# Editing a nanobody against the sulfur carrier protein ThiS

The starting design is a 112-residue nanobody modelled against ThiS, a thiamine biosynthesis protein from Desulfopila aestuarii. All structures and outcomes here are computed predictions about the interface, with nothing measured.

Target sequence: MKWIQLSRFDQAMQVRVKLLGILPSFYTGPYTEAGLDLDIPTGSTIKDLVEMLGIPRERVAIVTINNMLARAGDCIPEDGIIKLMHSIAGG

Starting design: EVQLVESGGGLVQAGGSLRLSCVASGITISNKNLAWYRQPPGNERDWVATILRRGTSYADSVKGRFTVSRDNAKNTLYLQMNSLEPEDTATYYCWDHKHEIWGQGTLVTVSS

The predicted pose of the binder on its target:
Amino acid sequence: MKWIQLSRFDQAMQVRVKLLGILPSFYTGPYTEAGLDLDIPTGSTIKDLVEMLGIPRERVAIVTINNMLARAGDCIPEDGIIKLMHSIAGG
Amino acid sequence: EVQLVESGGGLVQAGGSLRLSCVASGITISNKNLAWYRQPPGNERDWVATILRRGTSYADSVKGRFTVSRDNAKNTLYLQMNSLEPEDTATYYCWDHKHEIWGQGTLVTVSS
């Protein structure tokens, strides 16, 4: 009858992620100010991205997508430039 | 104790393919962020690829030729290397950032 190709639901997209402050220390890999080029599932949200990177949620205070303030539930667009800024909570 | 053991290296002609394995013990690799690095003869270790819970990243020099993956049932990380070039000659290591451990490495030699 029908088979729904799981691969079409698992499509990936490329994004660039910039990590400020101490956030690069959580990433498994090198980091430079050019940012990270990641292949992540289409439809991923900011919350998904933070979890993927292994960054504790409490360490992220401000997020932008293409220089616009964003929230945890926002979907990330293809070729998006995401900036994560650390929390200065208590310091 | 946590250990990472790489295997699958060897001698291969340029244009050939190899699949490297990294078997983990003492940790479960599902949902872990892991990476492959390589050390060319006489050089420092260079990053190759990172696998995240649901994402990947590759060094520009290997994009399109190398694919990182994992098999949670076998607790094993893989690196599929296609279209190998002599510049890919190196000892390849898997890396677990959280525990700050390396494997012992597996040598890949690509001849022209």

Numbering runs sequentially along each chain, without an antibody scheme. Residues are the binder's unless marked as the target's.

CDR2 lies along a target strand. T56 and S57 hydrogen-bond to the backbone of target D39 and D37, L52 and R54 lean on target M52, and R53 and R54 form salt bridges with target E51 and D48. In CDR1, N33 hydrogen-bonds to the backbone of target M52 and L53.

W47, T50 and H97 meet the target stretch from S25 to P30. Framework K63 pairs with target D37, which also has the like-charged binder D60 nearby.

Each design is compared with the parent sequence, the best so far.

## Design 1

R54 rests on target P41 and M52 and pairs with target D48. G55 grazes target D39 and I40, and T56 bonds to target D39, backbone to backbone. What does R54I+G55N+T56N do?

Prediction: It strongly destabilizes the complex, leaving no reliable pose. Asparagine may crowd position 55, though any of the edits could be responsible.

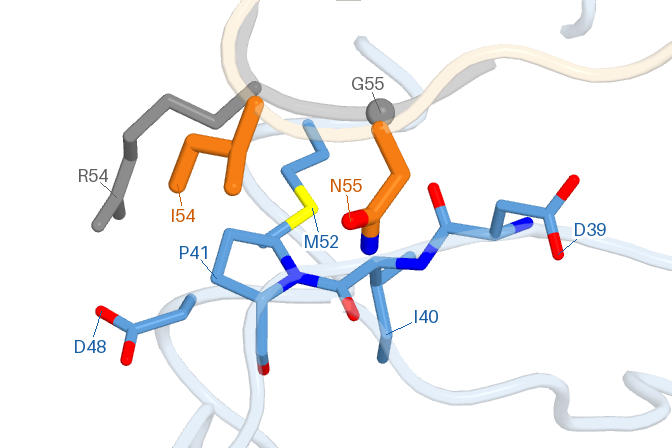
R54I and G55N on the parent pose near target P41, D48 and M52, with old side chains gray, new ones orange and target residues blue. Each close-up shows one of several predicted models, with close polar atoms joined by dashes; the text goes by what most predictions agree on, which may be fewer bonds.

## Design 2

L34 and A35 in CDR1 only brush target T28, and G55 skims the target strand. How does L34F+A35G+G55D fare?

Prediction: The model finds binding far less likely and cannot place the nanobody with confidence. Aspartate near target D39 could bring charge repulsion.

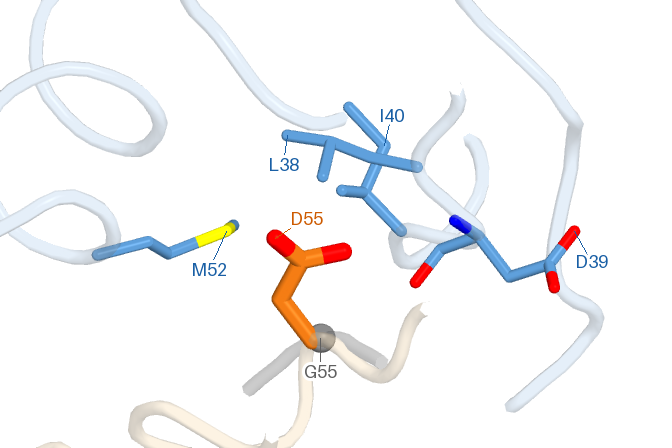
G55D on the parent pose, beside target D39 and I40.

## Design 3

N33 and S57 hydrogen-bond to target backbone, while L52 sits against target L38 and M52. What follows from N33G+L52K+S57F?

Prediction: The complex is greatly destabilized, with no dependable pose. Glycine cannot make a side-chain hydrogen bond, and lysine may bring charge into a greasy patch.

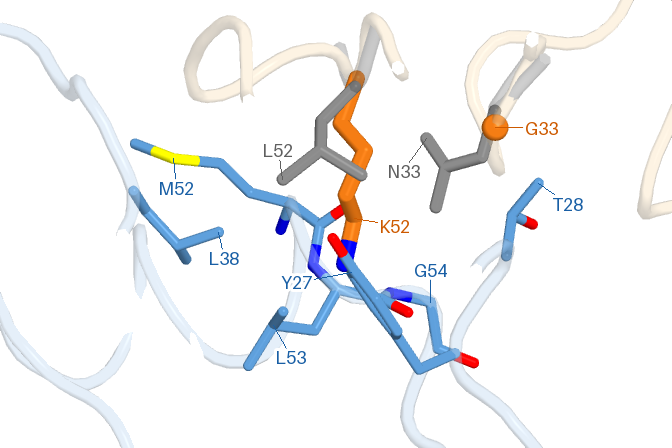
L52K and N33G on the parent pose, near target L38, M52 and L53.

## Design 4

S57 bonds to the backbone of target D37. H97 in CDR3 bonds to that of target S25 and rests on target T28. Does S57K+H97N help?

Prediction: By the model, this design is much less likely to bind, and its placement is uncertain. Asparagine can hydrogen-bond but may miss the packing of histidine's ring.

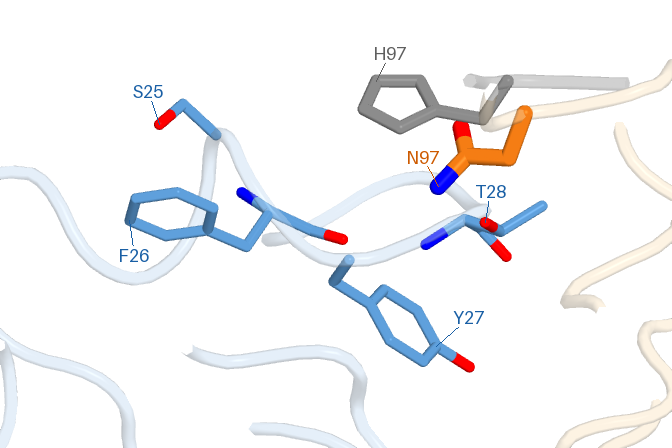
H97N on the parent pose, beside target S25 and T28.

## Design 5

R54 pairs with target D48, while T56 and S57 hold the backbone of target D39 and D37. What happens with R54G+T56P+S57N?

Prediction: Stability falls sharply, and no trustworthy pose emerges. Glycine offers no side chain to pack, and proline may distort CDR2.

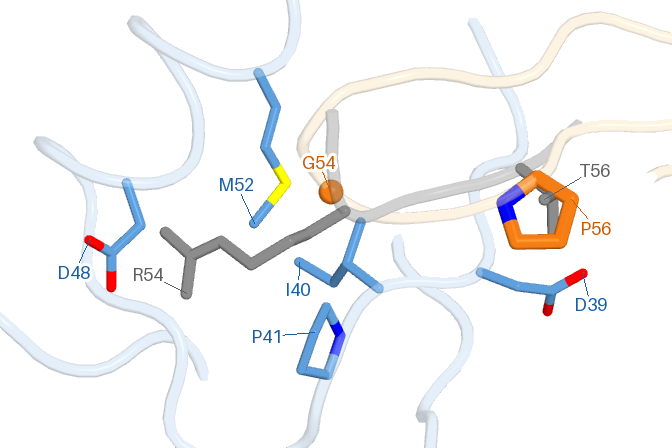
R54G and T56P on the parent pose, near target D39, P41 and D48.

## Design 6

L52 and R54 both lean on target M52. What comes of moving the charge with L52R+R54L?

Prediction: Binding becomes far less likely, with the modelled arrangement unresolved. Arginine may suit the nonpolar surroundings of position 52 poorly.

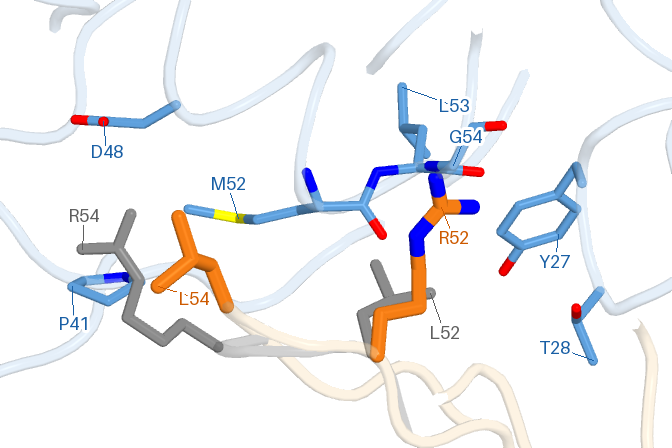
L52R and R54L on the parent pose, around target P41, D48 and M52.

## Design 7

N33 bonds to the backbone of target M52 and L53, while G55 and Y58 hardly reach target D39. How does N33H+G55N+Y58R compare?

Prediction: A large destabilization leaves the pose in doubt. Histidine may not reproduce asparagine's hydrogen-bond geometry, but the edits cannot be separated.

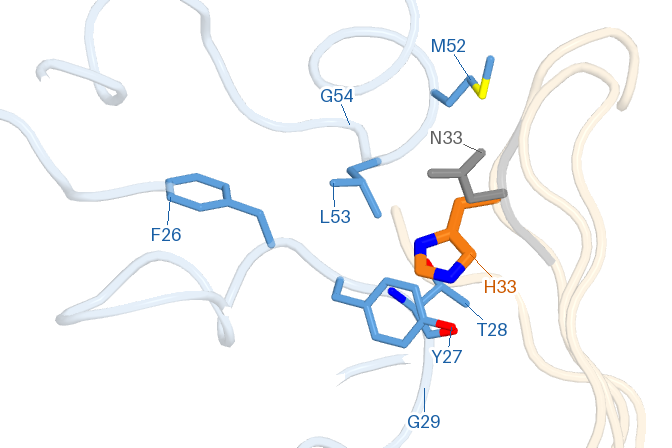
N33H on the parent pose, near target M52 and L53.

## Design 8

G55 and T56 lie beside the acidic target D39. What is the effect of G55R+T56R?

Prediction: The design is far less likely to bind, and the model settles on no clear pose. Arginine's bulk may outweigh any attraction so near the target's backbone.

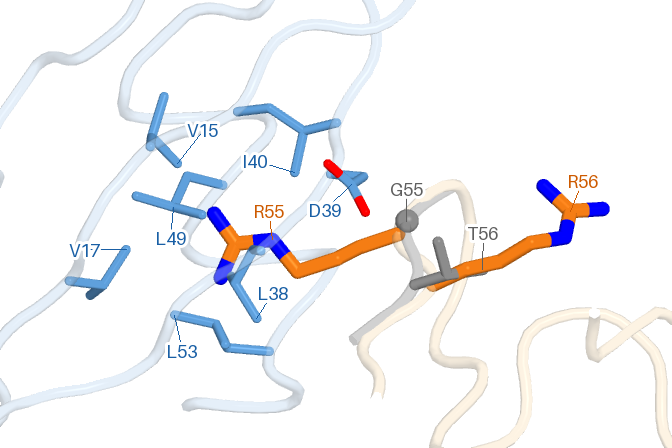
G55R and T56R on the parent pose, near target L38, D39 and I40.

## Design 9

L34 grazes target T28, R54 pairs with target D48, and G55 skims target I40. Where does L34Q+R54L+G55R lead?

Prediction: It heavily destabilizes the complex, giving no convincing placement. Crowding at 55 is again plausible, as is disturbance of the fold by a polar residue at 34.

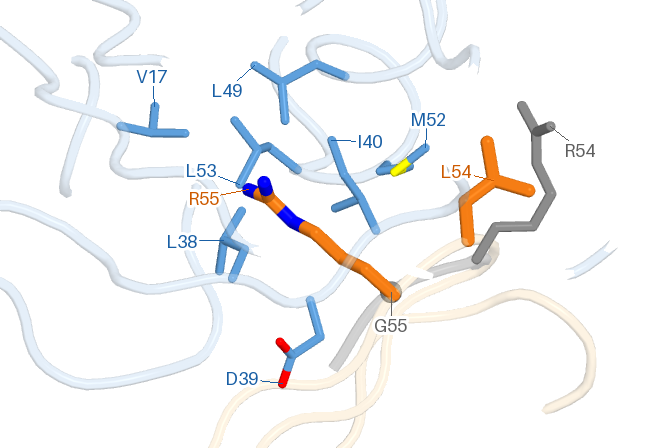
R54L and G55R on the parent pose, near target D39, I40 and M52.

## Design 10

N33 bonds to the backbone of target M52 and L53, and L52 packs against target L38 and M52. What about N33V+L52I?

Prediction: The modelled chance of binding drops steeply, with no firm pose. Valine's side chain cannot hydrogen-bond, and isoleucine's branch near the backbone may fit awkwardly.

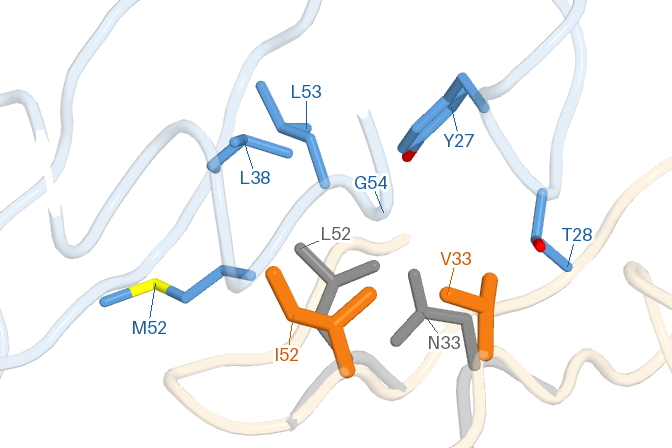
L52I and N33V on the parent pose, near target L38, M52 and L53.

## Design 11

L34 brushes target T28, T56 bonds to target D39, and H97 meets target S25 and T28. What does L34G+T56S+H97Y bring?

Prediction: The complex is much less stable and its geometry uncertain. Tyrosine may overfill histidine's place, and glycine may loosen CDR1.

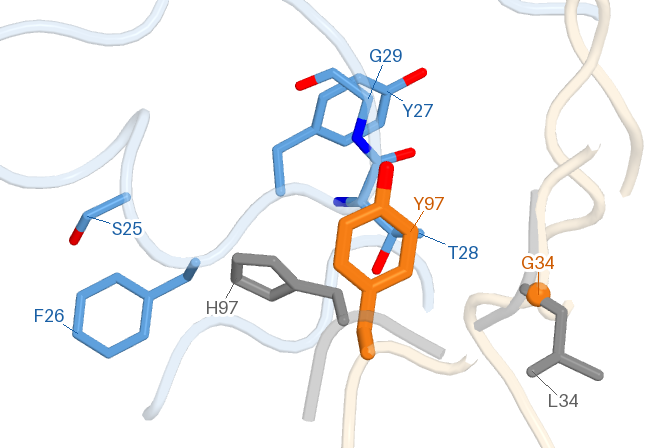
H97Y and L34G on the parent pose, beside target S25 through G29.

## Design 12

R54 covers target P41 and M52, G55 skims target I40, and S57 bonds to target D37. How does R54M+G55N+S57Y perform?

Prediction: The model rates binding far less likely and offers no credible pose. Methionine could preserve packing, so added bulk at 55 or 57 may be the cause.

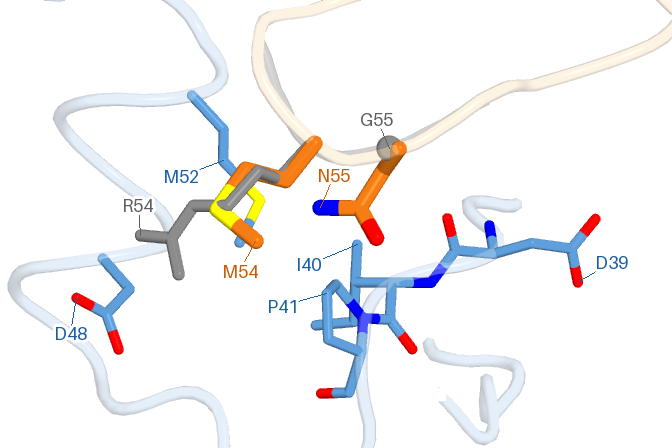
R54M and G55N on the parent pose, near target D39, P41 and M52.

## Design 13

R53 forms a salt bridge with target E51, and S57 bonds to the backbone of target D37. What changes with R53K+S57R?

Prediction: The pair severely destabilizes the complex, and the pose is unreliable. Lysine keeps the charge at 53, which casts some suspicion on arginine's size at 57.

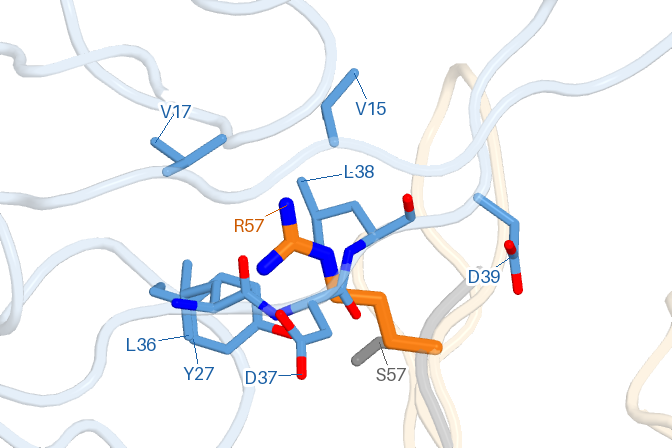
S57R on the parent pose, near target D37 and L38.

## Design 14

L34 grazes target T28, while R54 rests on target P41 and M52 and pairs with target D48. What results from L34Y+R54Y?

Prediction: The complex is strongly stabilized, and this design becomes the parent sequence. Y54 packs against target P41 and M52 without the salt bridge, suggesting that a broad ring suits this surface. Y34 still only grazes target T28, so its share of the gain is unknown.

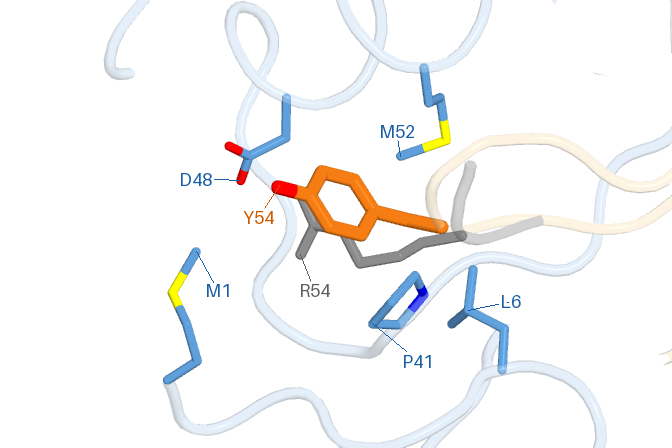
R54Y beside target P41, D48 and M52.

## Design 15

L52 now contacts target Y27, L38 and M52. G55 skims target D39, I40 and M52, and S57 bonds to the backbone of target D37. What does L52M+G55A+S57T do?

Prediction: By the model, binding is more likely, and these edits join the parent sequence. Binder M52 packs against target Y27 and M52, A55 rests on target M52, and T57 only brushes the target. H97 gains contact with target F26, while R53 stops packing against target M52.

Better nonpolar fit may compensate for the hydrogen bonds lost at 56 and 57, though no edit is isolated.

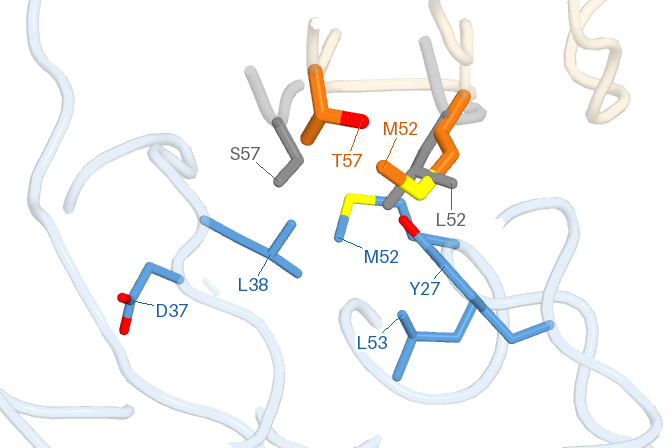
L52M and S57T near target Y27, D37, L38 and M52.

## Design 16

Y34 brushes target T28, binder M52 meets target Y27 and M52, and Y54 now lies against target F9 and P41. How does Y34L+M52G+Y54R fare?

Prediction: Stability drops greatly, and no clear pose remains. Removing both tyrosines and the methionine probably strips away important packing.

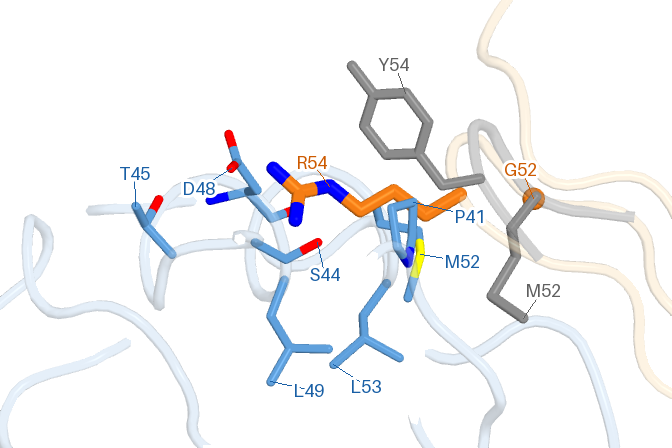
Y54R and M52G on the parent pose, near target P41, D48 and M52.

## Design 17

Y34 and CDR3's W95 each make only glancing contact with target T28. What follows from Y34M+W95F?

Prediction: The model makes binding much less likely, without a dependable placement. The contacts do not explain this, though both residues may support the nanobody's own structure.

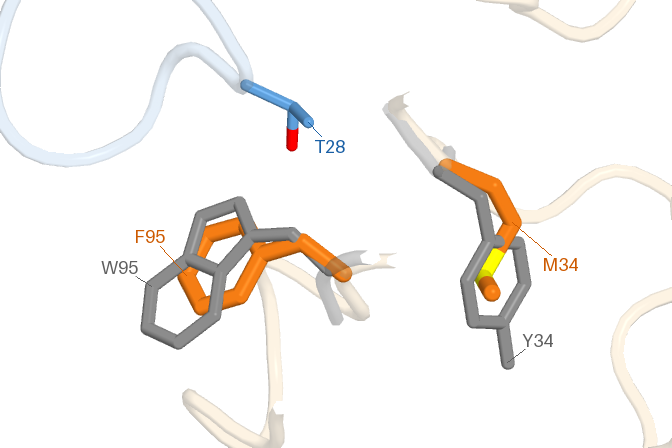
W95F and Y34M on the parent pose, near target T28.

## Design 18

Y34 grazes target T28, while T50 packs against it and bonds to its backbone. What happens with Y34W+T50E?

Prediction: The complex is greatly destabilized and its pose unsettled. Glutamate may be too long and charged for threonine's place, or tryptophan too large at 34.

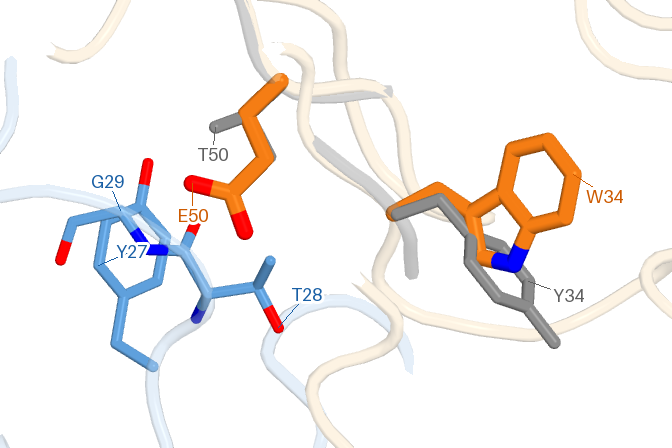
T50E and Y34W on the parent pose, beside target Y27, T28 and G29.

## Design 19

A55 rests on target M52. H97 bonds to the backbone of target S25 and packs against target F26 and T28. What is the effect of A55I+H97L?

Prediction: This design is far less likely to bind, with no reliably modelled pose. Leucine cannot supply histidine's hydrogen bond, and isoleucine may crowd position 55.

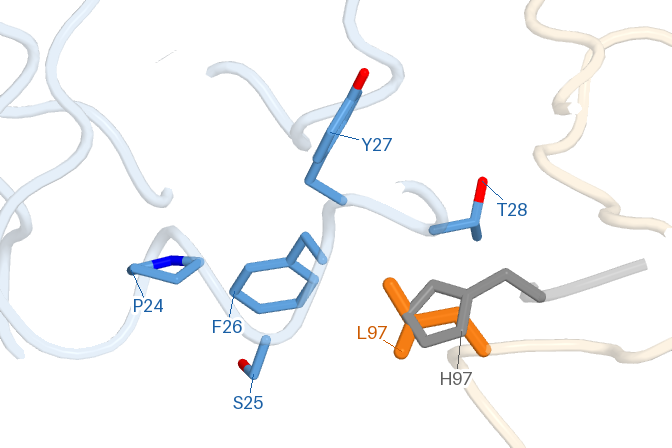
H97L beside target S25, F26 and T28.

## What the predictions favor

The best overall is design 15, carrying L34Y+L52M+R54Y+G55A+S57T. Its interface is confidently modelled, and it is predicted to be far more likely to bind than the start.

Final sequence: EVQLVESGGGLVQAGGSLRLSCVASGITISNKNYAWYRQPPGNERDWVATIMRYATTYADSVKGRFTVSRDNAKNTLYLQMNSLEPEDTATYYCWDHKHEIWGQGTLVTVSS

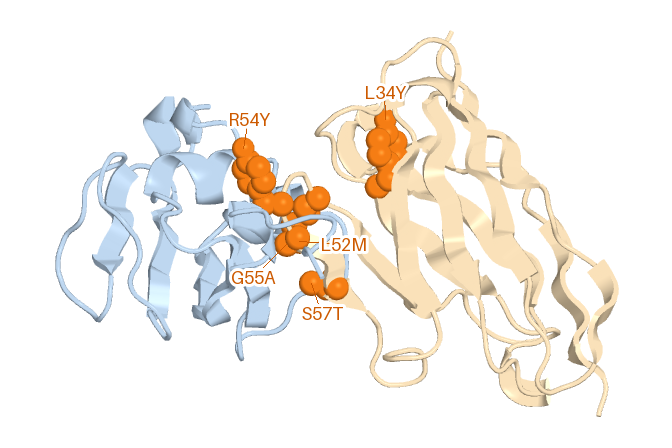
The final complex, with the target pale blue, the binder pale orange and the changed side chains as orange spheres.

The predictions favor nonpolar packing from CDR2: methionine at 52 against target Y27 and M52, tyrosine at 54 against target F9 and P41, and alanine at 55 against target M52. They also favor keeping the backbone hydrogen bonds of N33, T50 and H97, the R53 salt bridge to target E51, and W47 against target P30. Y34 and W95 seem worth retaining despite their light contact.

Designs with charge at 50 or 52, anything larger than alanine at 55, anything larger than threonine at 57, or replacements for N33 or H97 all fare poorly in the model. Because every design combines edits, these patterns are inferences. Together they point to close packing and small side chains along the target strand, rather than extra positive charge aimed at its acidic residues.